Scientist: The target is a 3-beta hydroxysteroid dehydrogenase/isomerase from Bacillales, possibly just one domain of it, and the binder is a helical miniprotein of 66 residues.

Target: MKFTIFGASGGTGLQLIDQAINKGHTVKAFARAADRIPFTREGLTVVEGNVFSEEDVGSAVEGQDAVFVALGATARSPSDLCLRGTRSIVNAMRRHKVKRLVVLTGFGTSRESRNQLGIGMRMIVKLVSLITFREFYDKERQDGIVRNSGLDWTIVQPSRLTNEPGKGRYKHGAFTPSMLAKISRDDVARFMIDSVEHARYIKQSSFIHD

Starting binder: GIIEEVKEYLREQGVGPERERFIAGVFRDAFKYIRRENPGASEEELQEMEQQFFELQKEYVEQQLQ

Computed backbone of the complex, before any changes:
Amino acid sequence: MKFTIFGASGGTGLQLIDQAINKGHTVKAFARAADRIPFTREGLTVVEGNVFSEEDVGSAVEGQDAVFVALGATARSPSDLCLRGTRSIVNAMRRHKVKRLVVLTGFGTSRESRNQLGIGMRMIVKLVSLITFREFYDKERQDGIVRNSGLDWTIVQPSRLTNEPGKGRYKHGAFTPSMLAKISRDDVARFMIDSVEHARYIKQSSFIHD
Amino acid sequence: GIIEEVKEYLREQGVGPERERFIAGVFRDAFKYIRRENPGASEEELQEMEQQFFELQKEYVEQQLQ
């Protein structure tokens, strides 16, 4: 299959590139600067562009089978990066008739997901929302854009992310994870690709944890 | 103790004094809840649970900002 990855230079993005190519897919990796993806591979194209540019995003999604979004705010990014970037991506996907979208959001960034959490995780999410309210709100609005897109979307809500090697096994779905739950970026990427390959979680959200 | 560590962390995140007071209060409520749910735990065990909650909280904040 032909994939485009936004947020490709981030930890999960790099895992998505590696695993997708190892499985025989081709990848367009979208990055603000090409040097943020400091390697070359057969089947990988690095596309330098601005995620707020409709033209750049359109060129990146045209002709592709699925789009992965793993955008994350940095100290230098606008507080509405995830919302505005995702809006551009959704608009371009609709224009170019690309339907499959998999988005990595923040944990508990929708009312539906918060209502599923146990008391301990609800306290964690409340404190995150208070401490990082602009970034949390950005991801909550991103979640809304995806849900209302009309695309074949999947929203992935990881527990605490680690950089450990993936175990190749994890729990996913609507269960309430414990406060101690974790998941490697390796296994998140595996889940995201598997959801496309097996047509799972279309127009659904999923928690993911070990 | 741990509340002073929480306040220092909040200042490092750029939280102003009014928000700091409010958020520190929410942490206190969370720590009280932890203690209430573990009535057989020793003081040392309770302090470890509070610290673990705070460390997990910081990890989720960091993750949200990536």

What is the site like?

Colleague: A greasy, mostly helical stretch of the target runs from Ile119 to Ile131, with Glu135, Phe136 and Lys139 just beyond and a strand carrying Arg160 and Leu161 alongside. The binder meets it mainly with its second and third helices. All structures and outcomes here are computed, not measured.

Scientist: The first round puts phenylalanine in place of the binder's Arg19 and tyrosine in place of Leu65. What happens?

Colleague: Arg19 hydrogen-bonds to the backbone of target Leu130, and Leu65 rests against target Thr132 and Glu135. Computed binding goes down sharply, with no reliable placement of the binder. Phenylalanine cannot make that bond and tyrosine may be too bulky, but either could be responsible.

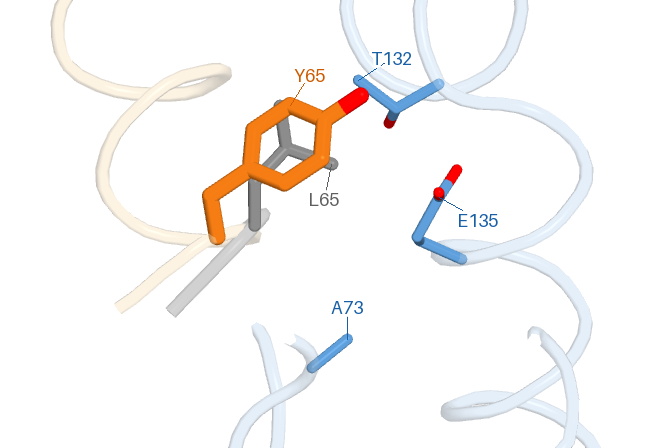
Tyrosine (orange) in place of Leu65 (gray), overlaid on the earlier pose near target Ala73, Thr132 and Glu135 (blue). Dashes in these pictures mark polar contacts in a single prediction; some don't hold up in repeat predictions, and the text doesn't count them.

Scientist: What about alanine in place of Tyr9, in the first helix?

Colleague: The tyrosine only grazes target Ile131. The variant is a far poorer predicted binder, and its position is uncertain. So faint a contact doesn't explain that; perhaps the ring supports the binder's own fold.

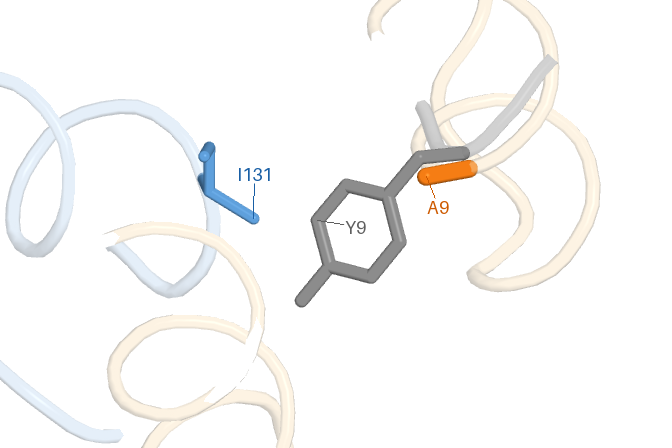
Alanine in place of Tyr9, overlaid on the earlier pose beside target Ile131.

Scientist: Next, in the third helix, valine in place of Phe53 and threonine in place of Val61?

Colleague: Phe53 spans target Met123, Ile124, Leu127 and Met179, while Val61 meets Val128, Ile131 and Thr132. The score is essentially unchanged. Val53 keeps only Ile124, and Thr61 just brushes its neighbours. Both may be tolerated, or their effects may cancel.

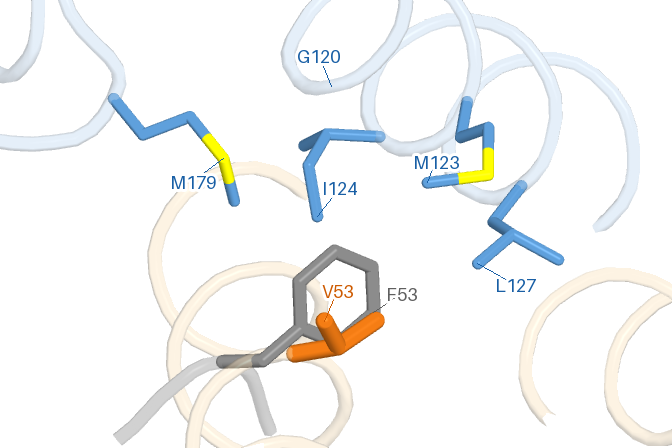
Valine in place of Phe53, with target Met123, Ile124, Leu127 and Met179.

Scientist: And leucine in place of Val26, with isoleucine in place of the terminal Gln66?

Colleague: Val26, in the second helix, lies against target Lys126 and Leu127. Gln66 hydrogen-bonds to target Arg185 and, backbone to backbone, to Ala73. The predicted effect is negative. Leu26 retains only Leu127, and Ile66 makes neither bond, sitting loosely near target Gly106 and Leu161. The lost bonds may matter, though the substitutions aren't separated.

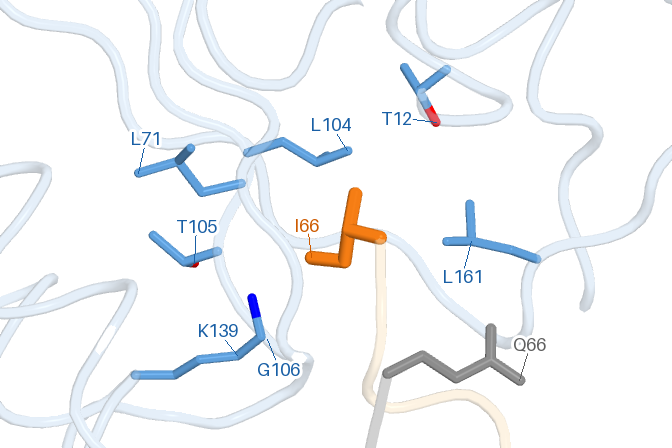
Isoleucine in place of Gln66, with the old binder overlaid on the new pose, near target Leu71, Gly106, Lys139 and Leu161.

Scientist: How about tyrosine in place of Leu56 and aspartate in place of Tyr60?

Colleague: Leu56 touches target Arg160 and Met179. Tyr60 nestles among target Phe107, Met121, Ile124 and Arg160, and hydrogen-bonds to the arginine's backbone. This design is far inferior by the score, and no dependable pose emerges. A short, charged side chain probably suits that greasy pocket badly, though crowding by Tyr56 could contribute.

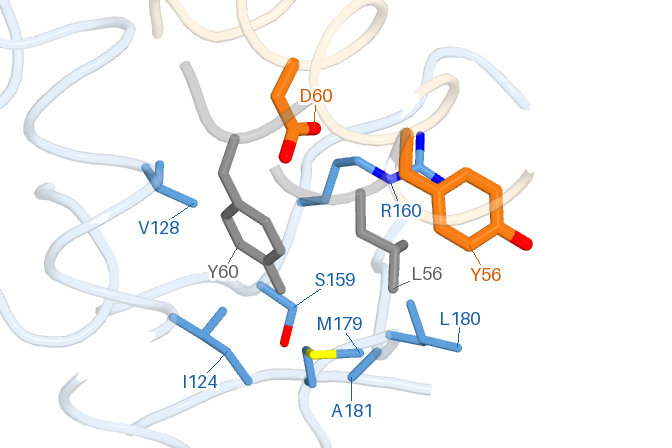
Aspartate in place of Tyr60 and tyrosine in place of Leu56, with target Ile124, Val128, Arg160 and Met179.

Scientist: What does serine in place of Val61 do by itself?

Colleague: The valine, again, meets target Val128, Ile131 and Thr132. Computed binding goes up greatly, making this the best design so far. Serine hardly reaches those residues, but the binder's Gln64 gains a hydrogen bond to target Lys139, and its Gln57 shifts from target Ile124 to Ile131. A smaller side chain may let the helix settle more comfortably. Threonine, nearly valine's size, was only paired with another substitution, so it cannot confirm that.

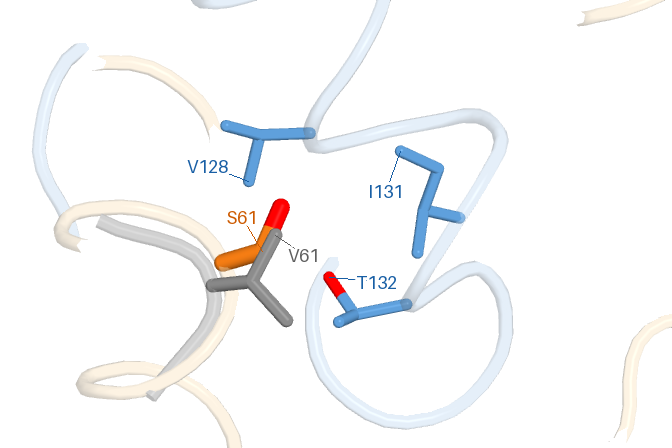
Serine in place of Val61, facing target Val128, Ile131 and Thr132.

Scientist: Keeping Ser61, what about glutamate in place of Val26?

Colleague: That valine sits against target Lys126 and Leu127. The predicted effect is neutral. Glutamate forms a salt bridge with Lys126 and touches Leu130, but leaves Leu127. The charge pair may merely repay the lost hydrophobic contact.

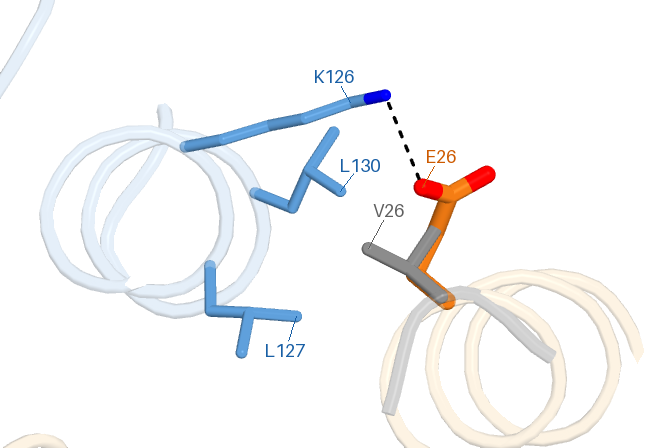
Glutamate in place of Val26, with target Lys126, Leu127 and Leu130.

Scientist: And glutamine in place of Phe22, also in the second helix?

Colleague: The ring leans on target Leu130. This substitution is expected to hurt. Glutamine scarcely reaches the leucine, the binder's Phe27 loses target Ile131, and its Gln64 loses the bond to target Lys139. A polar amide is probably poor cover for this greasy spot.

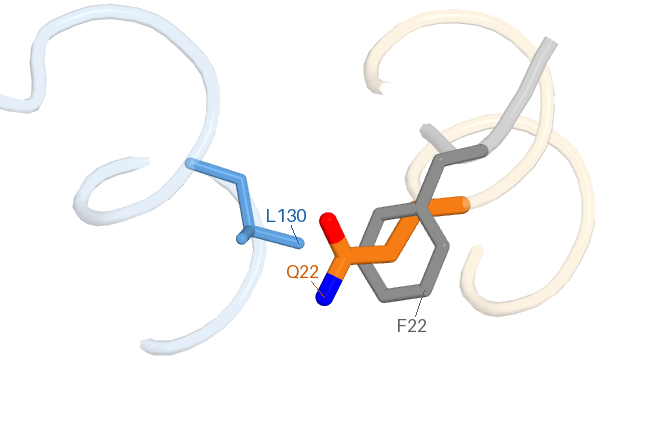
Glutamine in place of Phe22, beside target Leu130.

Scientist: Then leucine in place of Gln13, together with valine in place of Gln57?

Colleague: Gln13 now has no lasting contact with the target, while Gln57 lies against target Leu127 and Ile131. The pair gives a better predicted binder and becomes the best design so far. Leu13 skims Ile131, and Val57 fits against Ile124 and Leu127. Nonpolar side chains plausibly suit this surface better than amides, though neither can take the credit alone.

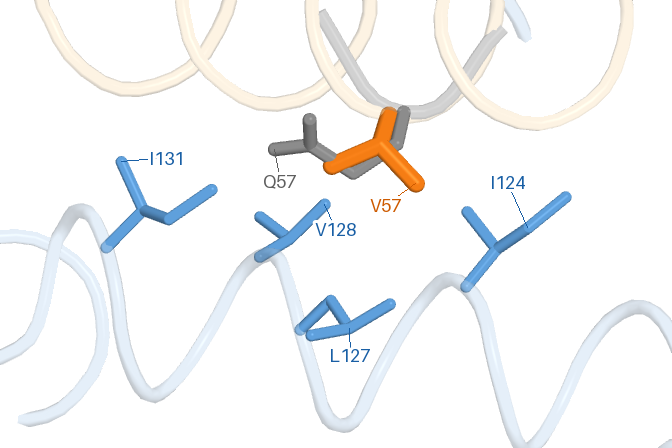
Valine in place of Gln57, with target Ile124, Leu127, Val128 and Ile131.

Scientist: With those carried forward, what does proline in place of Tyr33 do?

Colleague: Tyr33, in the second helix, covers target Ile119 and Met123. Computed binding stays about level. Proline holds neither contact, which suggests this edge contributes little, even with a residue that usually disturbs helices.

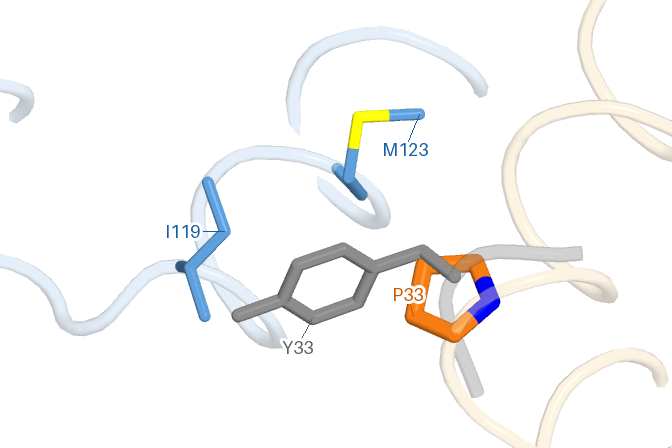
Proline in place of Tyr33, near target Ile119 and Met123.

Scientist: What about threonine in place of Leu10 and proline in place of Leu56?

Colleague: Leu10 contacts target Ile131, and Leu56 now touches Ile124, Arg160 and Met179. The predicted effect is strongly negative. Thr10 hardly meets Ile131, Pro56 loses Met179, and the binder's Arg19 no longer bonds to target Leu130. Proline may distort the helix at the heart of the interface, or threonine may loosen the grip around Ile131.

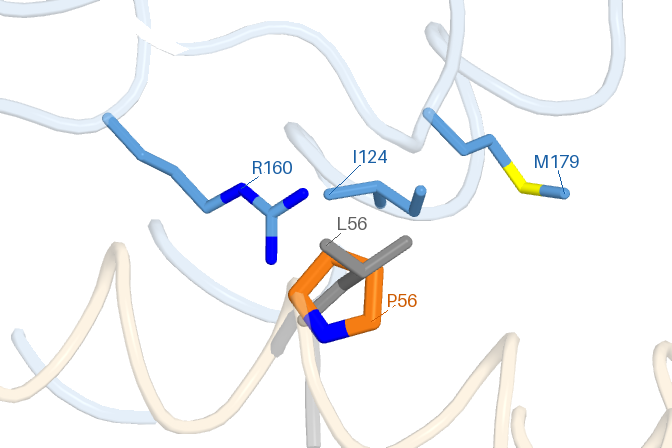
Proline in place of Leu56, with target Ile124, Arg160 and Met179.

Scientist: And leucine in place of Phe22, with methionine in place of Gln66?

Colleague: Phe22 leans on target Leu130, and Gln66 by now only brushes Gly72 and Ala73. The score hardly moves. Leu22 touches Leu130 lightly, and Met66 stays loose, grazing Arg185 too. Glutamine also made light contact at position 22 yet fared worse, so remaining nonpolar may be what counts there.

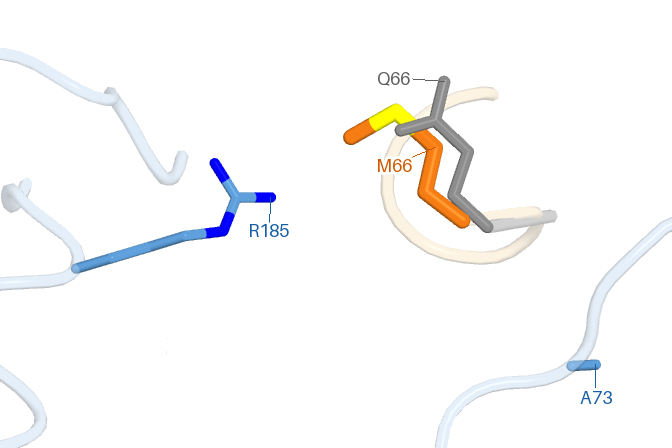
Methionine in place of Gln66, near target Ala73 and Arg185.

Scientist: How does aspartate in place of Gln63 fare?

Colleague: Gln63, in the third helix, hydrogen-bonds to the backbone of target Ser159 and Leu161. The variant is inferior by the score. Aspartate keeps the Leu161 bond and touches Arg160, but loses Ser159, and the binder's Tyr60 loses its bond to the Arg160 backbone. Glutamine both donates and accepts hydrogen bonds, whereas the shorter aspartate only accepts, which probably fits this backbone less well.

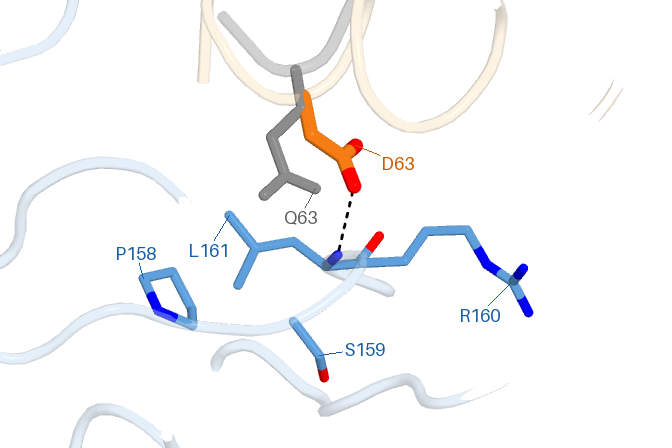
Aspartate in place of Gln63, along target Pro158, Ser159, Arg160 and Leu161.

Scientist: Now valine in place of both Phe27 and Gln64?

Colleague: Phe27 contacts target Leu127 and Ile131, while Gln64 touches Thr132 and hydrogen-bonds to Lys139. The result is a comparable predicted binder. Val27 keeps only Leu127. Val64 gives up the bond but adds target Glu135 and Phe136, so new packing may offset the losses.

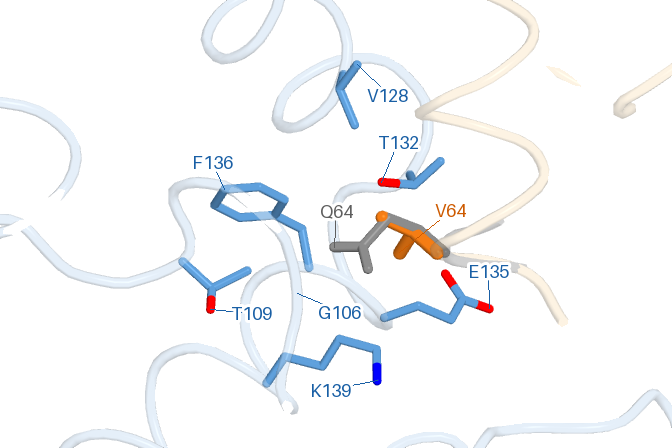
Valine in place of Gln64, with target Thr132, Glu135, Phe136 and Lys139.

Scientist: What about tryptophan in place of Ala30 and aspartate in place of Glu59?

Colleague: Ala30 just skims target Met123, and Glu59 forms a salt bridge with target Arg160. The pair is expected to make little difference. Aspartate preserves the bridge, and tryptophan reaches target Ile119, Gly120 and Met123. However, the binder's Val26 and Phe27 lose contacts, so the large ring may simply shift where the helix touches.

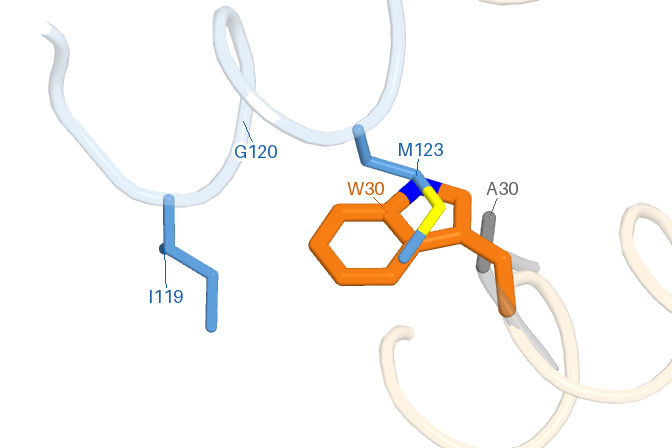
Tryptophan in place of Ala30, with target Ile119, Gly120 and Met123.

Scientist: And lysine in place of Ala41, with methionine in place of Gln64?

Colleague: Ala41 sits in a loop without any regular target contact, and Gln64 still touches target Thr132 and bonds to Lys139. This design is superior by the score, and both substitutions stay. Lys41 remains out of contact, while Met64 spreads across target Val128, Thr132, Glu135, Phe136 and Lys139. Its long, flexible side chain may fill that hollow better than glutamine or valine, although an indirect effect of the lysine can't be excluded.

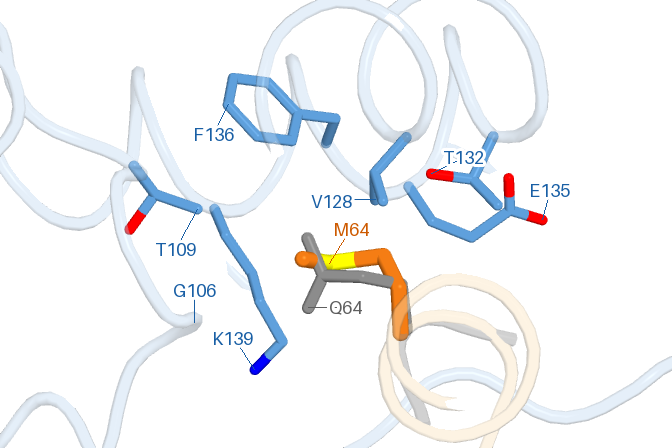
Methionine in place of Gln64, among target Val128, Thr132, Glu135, Phe136 and Lys139.

Scientist: Which design comes out best overall?

Colleague: That last one, carrying Leu13, Lys41, Val57, Ser61 and Met64. It is a far better predicted binder than the start, with a confidently modelled interface.

Final binder: GIIEEVKEYLRELGVGPERERFIAGVFRDAFKYIRRENPGKSEEELQEMEQQFFELVKEYSEQMLQ

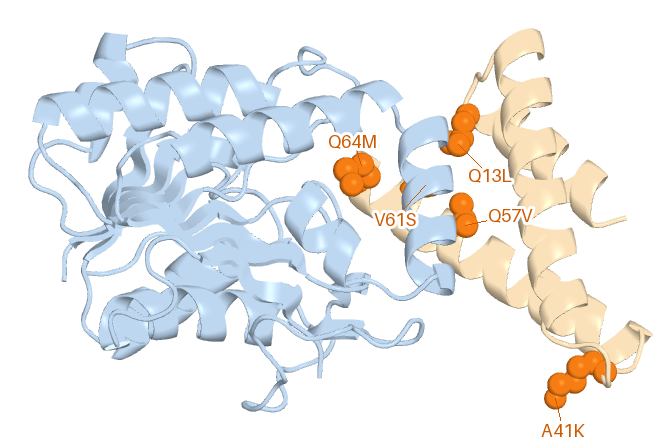
The final complex, with the target pale blue, the binder pale orange and the side chains that differ from the start as orange spheres.

Scientist: So what does this target want from a binder?

Colleague: The predictions favor nonpolar cover for the target's Ile124, Leu127, Leu130 and Ile131, supplied by the binder's Leu10, Phe22, Ile23, Leu56 and Val57. They favor a small serine at binder position 61, the clearest single gain, and probably a long hydrophobic side chain at 64. Along the target's strand, the best design keeps Tyr60 and Gln63 bonding to the backbone and an acid at 59 paired with Arg160. Its Arg19 bonds to the target's backbone at Leu130 and Ile131. Binder positions 26 and 33 look more forgiving.

The predictions argue against alanine at binder position 9, glutamine at 22 and aspartate at 63. With less certainty, because these came in pairs, they also discourage aspartate at 60, proline or tyrosine at 56, threonine at 10, and aromatic rings at 19 and 65.